Researcher: Which surface does this binder cover? The target is the ribosomal processing cysteine protease Prp from Desulfuribacillus, possibly one domain of it, and the binder is an 88-residue miniprotein.
Target sequence: MVEIKIAKNSLDEIVSLQVNGHAGYADAGQDIVCSAVSILTFNTINSIEHFLKAKLHPEATSLGSLECDFPVLEEVGAQEKMQLLLQSMLFGLRAIEENYKDFIAIKINYV
Starting binder, the first incumbent: LKEEIIEIIEDNADDDPEDLVEKVIDKMKDWYDENGSSDDEIDELVNELLDFQYDNMLAVYKEHGGSIEVLKVVATAVAAQVIALAAN

A model of the two together, with the target as the first chain:
């Protein structure tokens, strides 16, 4: 099962992402979920870094886990664009969860 | 959009991987141009995101032996992200 932990602040902004459990010997359903989750998460992070010129220091392991913090961006408009990308990423992850409920779990914590 | 993406994948499953993934990405770009934000910066951001997704989606599709099941799941997840971007 792929576990996705998203932390939000009191403004409902996404401040961190953790993805665990998509490495190793998965069946076909988990392989598909891992691929879809990886595409959404890595592409969103790369888009934030490239387009908004942010440095996020994502940490990925050989076991396929991912951890990334999303600091507040000070440049005018950048924070709003980053949160647009992150909230849209979450919408995409919820779409995977809807179709693959046994293979993915999304957990939101407020910090 | 999701139904259209699935139809493209099913109708073009015998195409070269590069051509199939290009059709999928082009459909999302065309849809966003018609349905998405008029803000030039947001439009550029979405097009950049989709350019990155072409490379990633192609790699995943090839890595899984050209499985249209894998491509359908990945493409519909990306389509959901694109729809959410248009709603803002």
């Amino acid at each position: 099962m792929v576990e996705i932990k998203i932390a939000k602040n009191s403004l409902d902004e996404i401040v961190s992402l953790q993805v665990n459990g998509h490495a190793g010997y998965a069946d076909a359903g988990q392989d598909i979920v891992c691929s879809a989750v990886s595409i959404l998460t890595f592409n969103t992070i790369n888009s934030i870094e490239h387009f908004l010129k942010a440095k996020l220091h994502p940490e990925a392991t050989s076991l396929g886990s991912l951890e990334c913090d999303f600091p507040v961006l000070e440049e005018v408009g950048a924070q709003e664009k980053m949160q647009l990308l992150l909230q849209s990423m979450l919408f995409g992850l919820r779409a995977i969860e809807e179709n693959y409920k046994d293979f993915i779990a999304i957990k939101i914590n407020y910090v | 959009l999701k139904e259209e993406i699935i139809e493209i994948i099913e109708d073009n499953a015998d195409d070269d991987p590069e051509d199939l993934v290009e059709k999928v990405i082009d459909k999302m770009k065309d849809w966003y141009d018609e349905n998405g934000s008029s803000d030039d910066e947001i439009d550029e951001l979405v097009n950049e995101l989709l350019d990155f997704q072409y490379d990633n989606m192609l790699a995943v599709y090839k890595e899984h032996g050209g499985s249209i099941e894998v491509l359908k799941v990945v493409a519909t997840a990306v389509a959901a992200q694109v729809i959410a971007l248009a709603a803002n």

Modeller: It covers a mostly helical face of the target. Greasy residues such as Ile32, Ile39, Leu40, Phe51, Leu84 and Phe91 dominate, with polar Asn43, Thr44 and Ser88 among them and Lys81 toward one end. The binder lays its helices 3 and 4 across this face. Helix 3 brings Glu41, which forms a salt bridge with target Lys81, and Gln53, which hydrogen-bonds to target Asn43 and the backbone of Ile39. Helix 4 brings Val73, Val74, Ala77, Gln81 and Leu85.

Researcher: How firm is all this?

Modeller: Structures and changes in binding alike are a model's calculations; nobody has measured them. Every substitution we discuss is in the binder.

Researcher: Round one pairs p.Leu49Asn on helix 3 with p.Val73Trp on helix 4. What happens?

Modeller: Predicted affinity decreases greatly, so the incumbent stands. Leu49 lies lightly against target Asn43, Ser47 and Leu85, while Val73 sits on Ile32 and Tyr100. The model offers no trustworthy placement for the variant, so its contacts can't be read. Tryptophan's bulk may be hard to fit at 73, but the pair can't be separated.

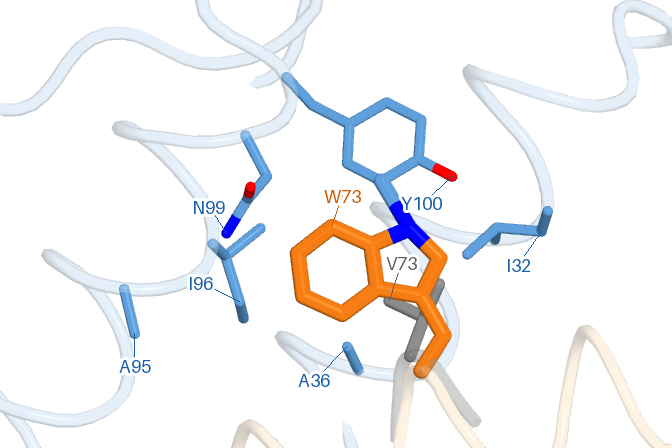
p.Val73Trp with target Ile32, Ala36, Ala95, Ile96, Asn99 and Tyr100; the old side chain is gray, the new one orange and the target residues blue. Throughout, dashed lines are the polar contacts of just the one model drawn; only those that persist from model to model count as bonds in the text.

Researcher: Round two takes p.Glu48Lys and p.Gln53Arg on helix 3, plus p.Gln81Met on helix 4.

Modeller: The trio is predicted to weaken binding severely, and nothing is kept. Glu48 only grazes target His50, but both glutamines matter more: Gln53 bonds to Asn43 and the Ile39 backbone, Gln81 to Thr44 and Ser88. Again no reliable pose emerges. One likely cost is that methionine's side chain cannot replace Gln81's hydrogen bonds.

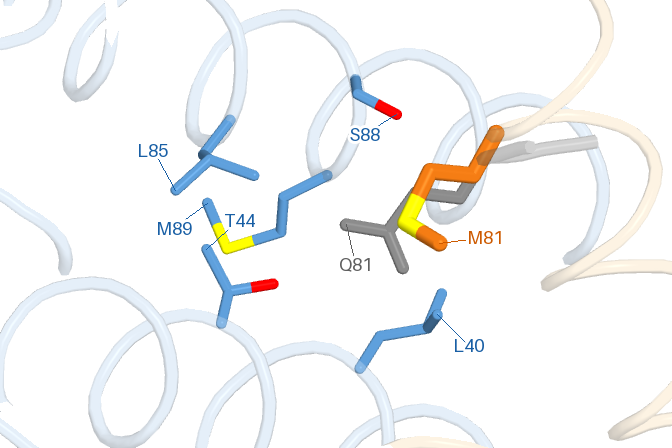
p.Gln81Met with target Leu40, Thr44, Leu85, Ser88 and Met89.

Researcher: In round three, p.Phe52Asn is on helix 3, p.Ser67Asn in a loop and p.Thr76Ile on helix 4. Does the combination help or hurt?

Modeller: Predicted affinity increases, and all three substitutions are carried forward. The contacts don't explain why. Phe52 covers target Ser47 and His50, whereas Asn52 just brushes Asn43. Positions 67 and 76 have no lasting contact with the target before or after. Elsewhere, Val70 gains Ile32, but Ile42 and Leu45 let go of Lys81, and Val60 leaves Ile39. Credit belongs to the trio, not to any one member.

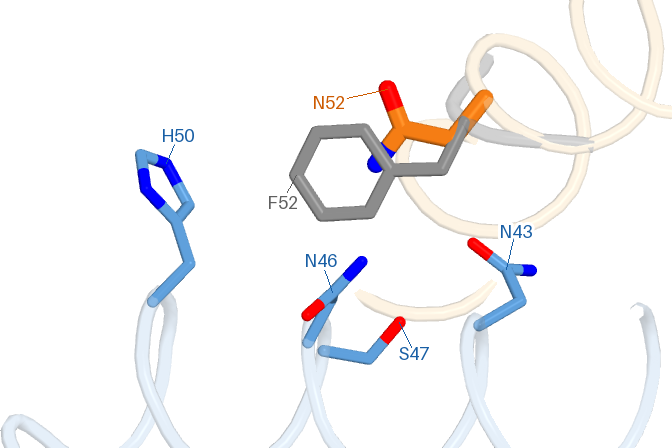
p.Phe52Asn with target Asn43, Asn46, Ser47 and His50.

Researcher: Against that new incumbent, round four tries p.Glu48Gln, p.Asn56His and p.Ala80Gly.

Modeller: A large drop in predicted affinity; the incumbent remains. Gln48 stays on target Phe51, as Glu48 was. His56 trades Ile39 for Asn43, and Gly80 keeps only light touches on Phe91 and Gly92, without Ala95. Leu45 regains Lys81 and Val60 regains Ile39, yet Gln53 loses its bond to the Ile39 backbone. That lost bond may contribute, though three changes are entangled here.

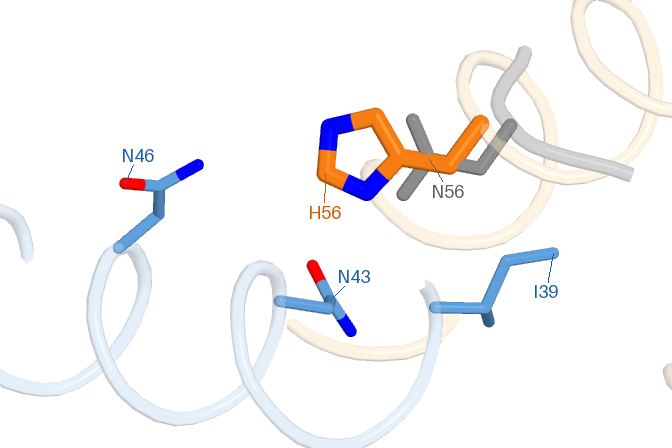
p.Asn56His with target Ile39, Asn43 and Asn46.

Researcher: Round five returns to tryptophan: p.Val73Trp, now with p.Glu48Leu and p.Gln53Val.

Modeller: Binding is again predicted to weaken greatly, so none of it is adopted. This time the pose is readable, and Trp73 looks busy: it keeps target Ile32 and Tyr100, adds Asn99 and hydrogen-bonds to Tyr100. Leu48 holds Phe51. Val53 still meets Asn43 but loses the bond to the Ile39 backbone, which a valine side chain cannot make. That may be part of the cost. Asn56 also leaves Ile39, while Val60, Val74 and Ala80 gain contacts. More contact is not automatically better predicted binding.

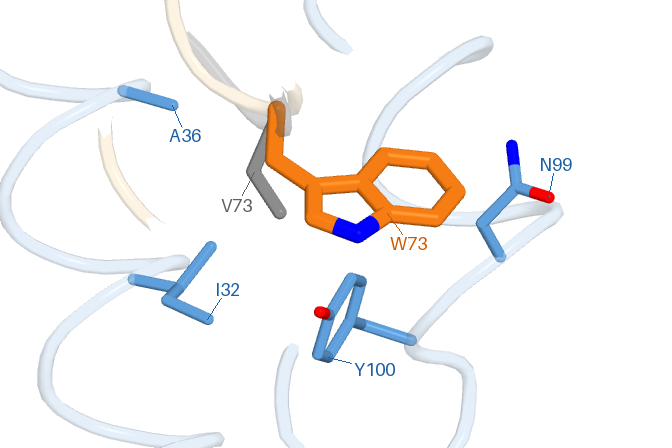
p.Val73Trp with target Ile32, Ala36, Asn99 and Tyr100.

Researcher: Round six puts an aromatic ring at 53: p.Gln53Phe, alongside p.Glu48Asp.

Modeller: Predicted affinity is essentially unchanged, and the incumbent stays. Phe53 gives up the hydrogen bond but spreads over target Ile39, Leu40 and Asn43. Asp48, with its shorter side chain, drops from Phe51 to a faint touch on Ser47. Ile42 and Leu45 regain Lys81, Val60 regains Ile39, and Gln81 loses Leu40. Perhaps the ring's greasy contact offsets the missing bond.

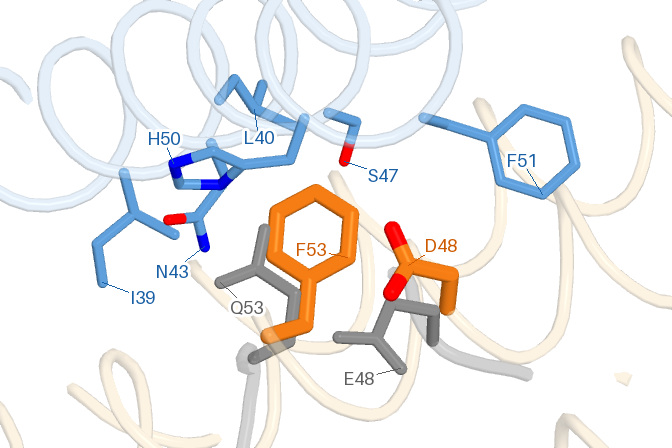
p.Gln53Phe and p.Glu48Asp with target Ile39, Leu40, Asn43, Ser47, His50 and Phe51.

Researcher: Round seven changes three helix 4 positions: p.Val74Ala, p.Ala77Lys and p.Ala80Trp.

Modeller: Predicted affinity falls steeply, leaving the incumbent in place. Val74 rests on target Ala36 and Ile39, Ala77 on Leu40 and Ile96, and Ala80 lightly on Phe91, Gly92 and Ala95. The variant has no dependable pose. A charged lysine among greasy residues at 77 is a plausible problem, as is tryptophan's size at 80.

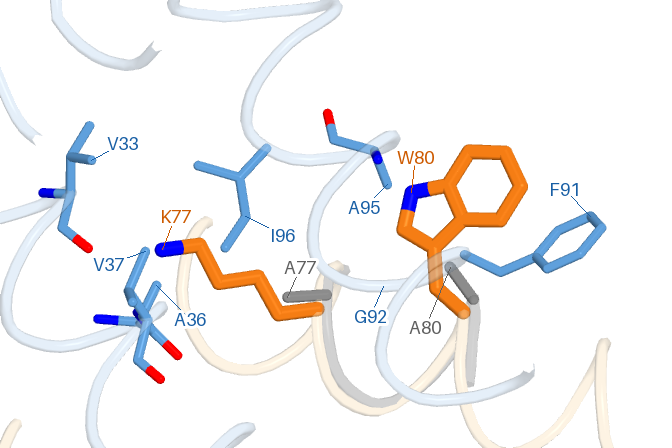
p.Ala77Lys and p.Ala80Trp, with the variant laid onto the earlier design's pose, and target Val33, Ala36, Val37, Phe91, Gly92, Ala95 and Ile96.

Researcher: Something gentler in round eight: p.Leu49Ala and p.Val73Ile.

Modeller: Even so, the pair is predicted to weaken binding greatly and is dropped. Leu49 makes a backbone hydrogen bond to target Asn43, and Val73 covers Ile32 and Tyr100. No credible pose shows what replaces them. Alanine offers less greasy surface than leucine, which may hurt, but the two effects can't be told apart.

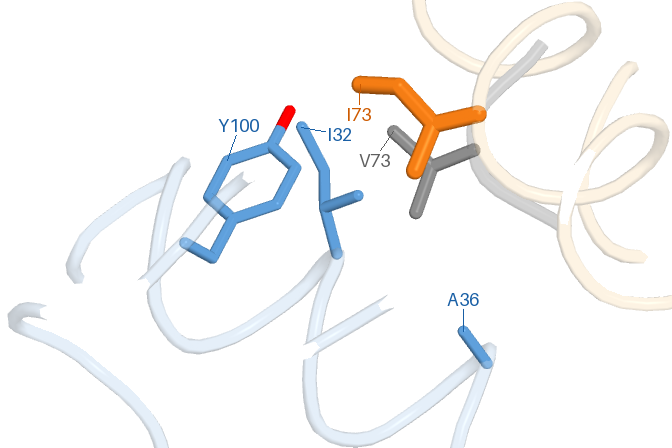
p.Val73Ile with target Ile32, Ala36 and Tyr100.

Researcher: Round nine has p.Val60Ile on helix 3 and p.Val74Asn on helix 4.

Modeller: Predicted affinity decreases, and the incumbent holds. Ile60 keeps target Ser35 and adds Ile39. Asn74 stays on Ile39 and forms hydrogen bonds to Ser35 and the Ala36 backbone, while Val70 loses Ile32. The new bonds don't rescue the design; burying a polar side chain where valine sat may cost more than they return.

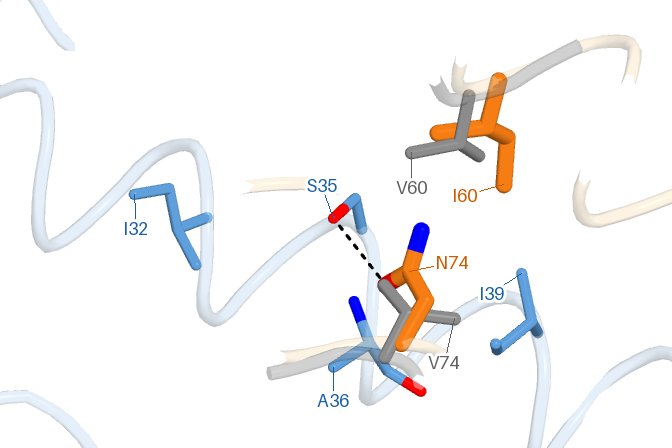
p.Val74Asn and p.Val60Ile with target Ile32, Ser35, Ala36 and Ile39.

Researcher: What does phenylalanine do at 73? Round ten combines p.Val73Phe with p.Asn88Val, at the binder's end.

Modeller: It comes with a predicted loss of affinity, and neither change is kept. Phe73 retains target Ile32 and Tyr100 and reaches Ala36 and Ile96. Val88 stays on Leu84, as Asn88 was. Val60 and Ala80 gain Ile39 and Phe91, but Ala77 loses Leu40. The larger ring may crowd its neighbors despite the added contacts.

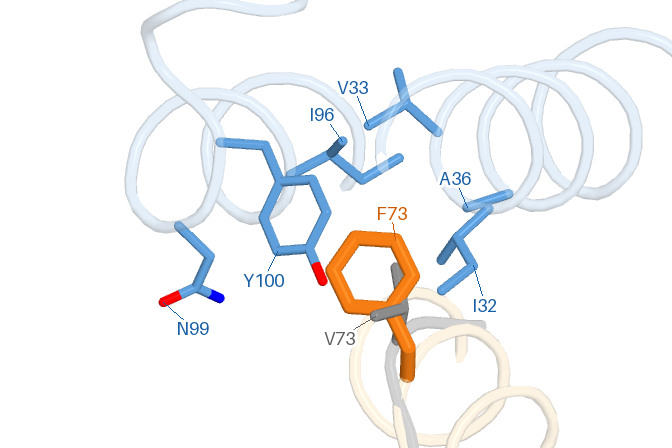
p.Val73Phe with target Ile32, Val33, Ala36, Ile96, Asn99 and Tyr100.

Researcher: Round eleven takes p.Glu48His and p.Leu85Gln.

Modeller: Predicted affinity decreases sharply; the incumbent is untouched. His48 keeps target Phe51 and adds His50. Gln85 keeps Ser88 but loses Leu84, and Gln81 loses its bond to Ser88. Swapping greasy leucine for polar glutamine beside Leu84 is a reasonable suspect, though His48 changes too.

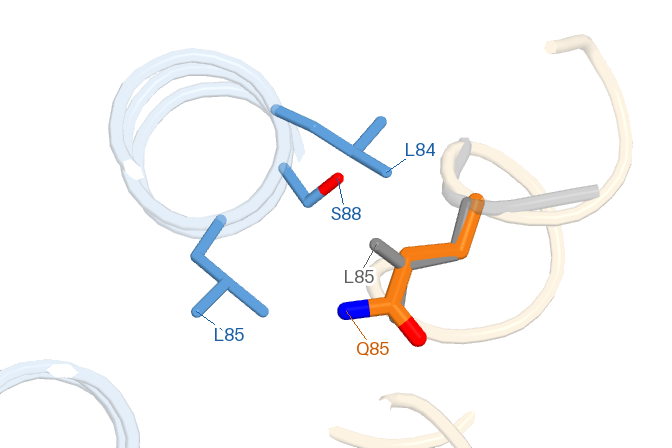
p.Leu85Gln with target Leu84, Leu85 and Ser88.

Researcher: And round twelve, with p.Leu45Pro on helix 3 and p.Ala77Phe on helix 4?

Modeller: The model predicts much weaker binding, so both are discarded. Leu45 sits on target Phe51 and Leu85, and Ala77 on Leu40 and Ile96, but the variant yields no pose worth reading. Proline tends to disrupt a helix, which may be enough to upset this one.

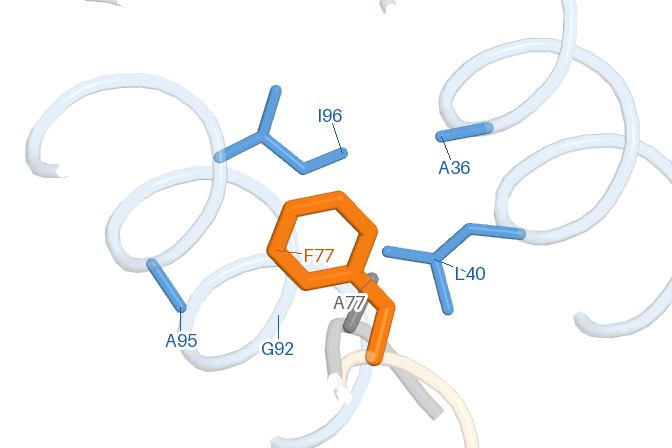
p.Ala77Phe with target Ala36, Leu40, Gly92, Ala95 and Ile96.

Researcher: Round thirteen pairs p.Val60Ile with p.Gln81Glu.

Modeller: Predicted to weaken binding, the pair is left behind. Ile60 again adds target Ile39 to Ser35. Glu81 keeps Leu40, Ser88 and the hydrogen bond to Thr44, but not the one to Ser88; Glu41 also loses its packing against Lys81. Glutamate's charge may suit this spot less well than neutral glutamine.

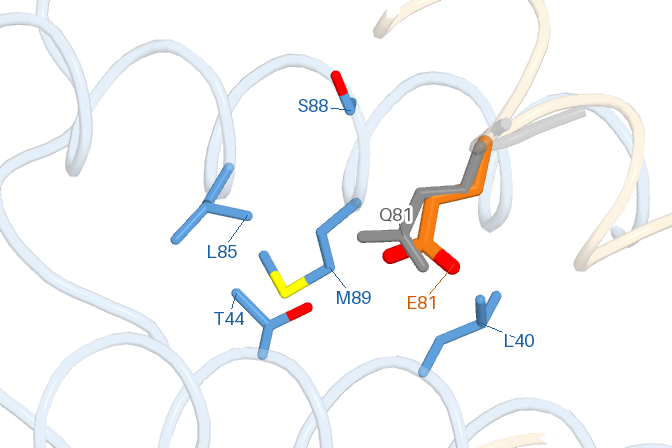
p.Gln81Glu with target Leu40, Thr44, Leu85, Ser88 and Met89.

Researcher: Round fourteen is p.Glu41Asp, p.Ile42Tyr and p.Ala86Val.

Modeller: Predicted affinity goes down, and the incumbent stays, yet the contacts give no clear reason. Asp41 preserves the salt bridge with target Lys81, Tyr42 stays on Leu84, and position 86 has no lasting contact either way. Glu48 even gains a hydrogen bond to His50.

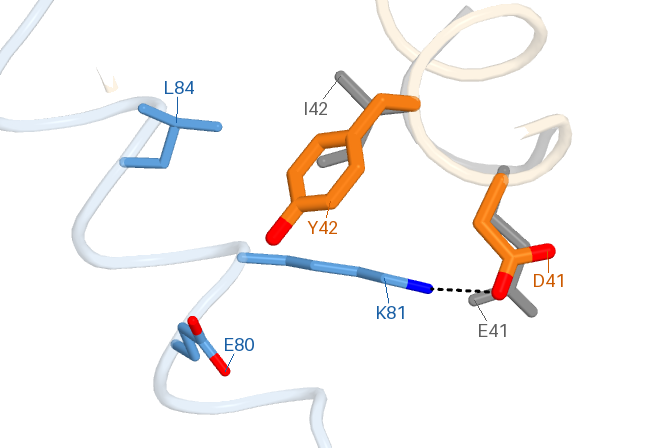
p.Glu41Asp and p.Ile42Tyr with target Glu80, Lys81 and Leu84.

Researcher: Round fifteen keeps to helix 3, with p.Ile42Leu and p.Leu45Arg.

Modeller: A severe predicted loss, with nothing carried forward. Ile42 covers target Leu84, and Leu45 covers Phe51 and Leu85. The variant's pose is too uncertain to interpret. Arginine puts a positive charge among greasy residues and near Lys81, a likely handicap.

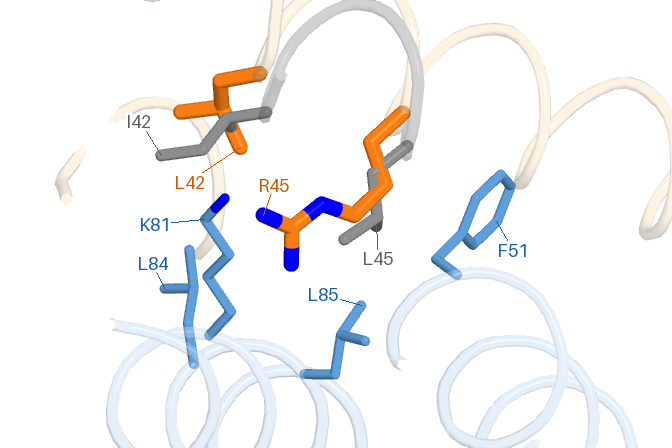
p.Leu45Arg and p.Ile42Leu with target Phe51, Lys81, Leu84 and Leu85.

Researcher: In round sixteen, helix 4 receives p.Ala77Gln and p.Leu85Trp.

Modeller: Binding is predicted to weaken greatly, and the incumbent survives. Ala77 touches target Leu40 and Ile96; Leu85 touches Leu84 and Ser88. With no believable pose, the new contacts remain unknown. Both new side chains are larger, so crowding is a fair guess.

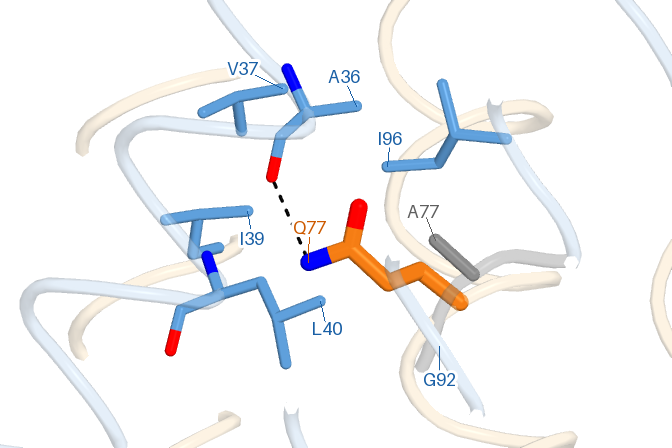
p.Ala77Gln with target Ala36, Val37, Ile39, Leu40, Gly92 and Ile96.

Researcher: Round seventeen tests charge: p.Glu41Asn and p.Leu45Glu.

Modeller: Predicted affinity decreases, so the incumbent is retained. Asn41 loses the salt bridge and merely skims target Lys81. Glu45 keeps Phe51 but not Leu85. Losing the charge pairing at 41 probably hurts, although Glu45 may share the blame.

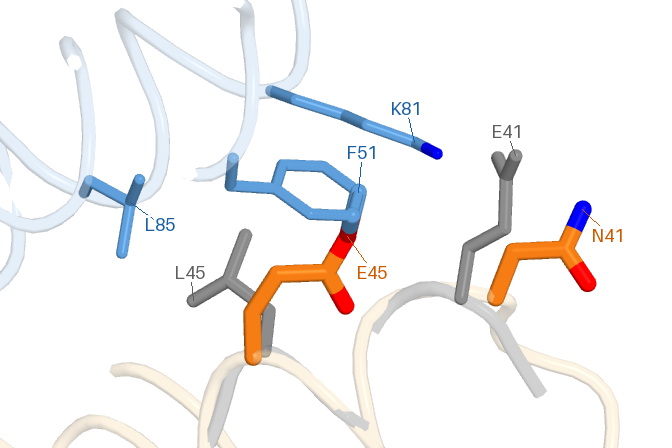
p.Leu45Glu and p.Glu41Asn with target Phe51, Lys81 and Leu85.

Researcher: Round eighteen goes back to 53 with p.Gln53Tyr, plus p.Asn56Ser one turn along.

Modeller: The pair is predicted to strengthen binding, and both substitutions join the incumbent. Tyr53 exchanges the bond to the target's Ile39 backbone for broad contact with Ile39, Leu40 and Asn43. Ser56 keeps Ile39 and adds a hydrogen bond to Asn43. Ile42 regains Lys81, Val60 regains Ile39, and Gln81 bonds to the Leu85 backbone, though it loses Leu40, and Leu49 loses its backbone bond to Asn43. An aromatic ring plus a small polar partner seems to suit this mixed patch; the shares are unknown.

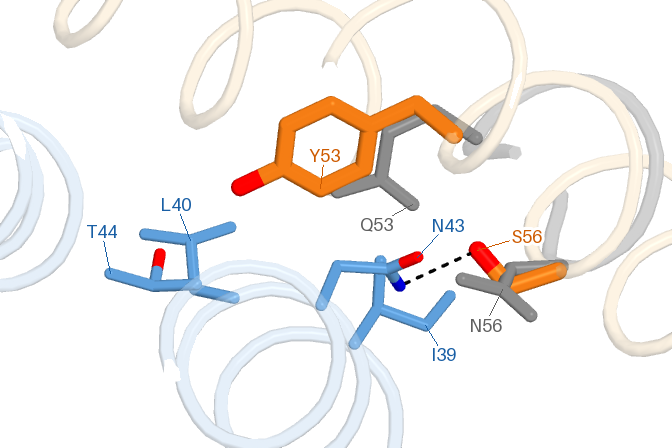
p.Gln53Tyr and p.Asn56Ser with target Ile39, Leu40, Asn43 and Thr44.

Researcher: Round nineteen builds on that with p.Leu45Ile and p.Ala75Gly.

Modeller: Predicted affinity increases, and both are adopted. Ile45 keeps target Phe51 and Leu85 but gives up Lys81; position 75 has no lasting contact before or after. Val73 gains Ile96 and Ala77 gains Gly92. Against that, Ile42 loses Lys81, and Gln81 loses Met89 and its bond to the Leu85 backbone. Ile45 stays greasy, which fits its surroundings, but the contacts don't settle the cause.

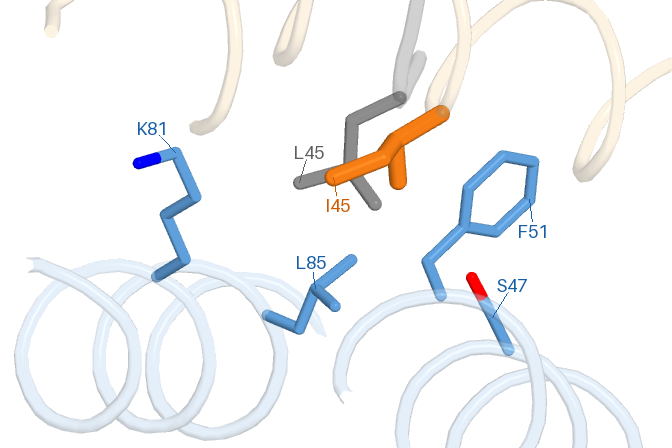
p.Leu45Ile with target Ser47, Phe51, Lys81 and Leu85.

Researcher: Where does that leave the design?

Modeller: This incumbent is the best of the series, with predicted affinity far above the start. It carries Ile45, Asn52, Tyr53, Ser56, Asn67, Gly75 and Ile76.
Final binder: LKEEIIEIIEDNADDDPEDLVEKVIDKMKDWYDENGSSDDEIDEIVNELLDNYYDSMLAVYKEHGGNIEVLKVVGIAVAAQVIALAAN

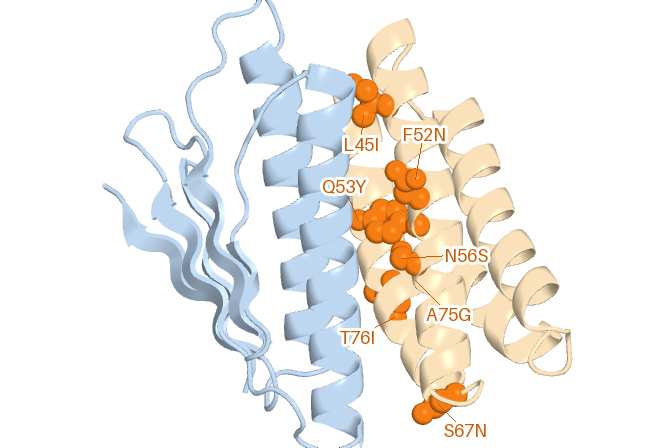
The whole final complex, with the target pale blue, the binder pale orange and the side chains that differ from the start shown as orange spheres.

Researcher: So what does this target want from a binder?

Modeller: The predictions favor two helices with a greasy core and a few well-placed polar groups. On helix 3, position 45 wants a greasy side chain for target Phe51 and Leu85; proline, arginine and glutamate all appear in weaker designs. Position 41 favors glutamate facing Lys81, since neither aspartate nor asparagine comes with a gain. At 53, tyrosine beside Ser56 does best, and phenylalanine holds even in its own pairing, while arginine and valine accompany large losses.

Researcher: And helix 4?

Modeller: Keep valine at 73 and 74, small alanine at 77 and 80, glutamine at 81 for Thr44 and Ser88, and leucine at 85. Every replacement tried at these positions belongs to a weaker predicted design. Avoid extra bulk at 73 and 77, and charge at 77, even where a model shows new contacts. The doubt is that every round mixes substitutions, so these are preferences to test one at a time, not proven rules.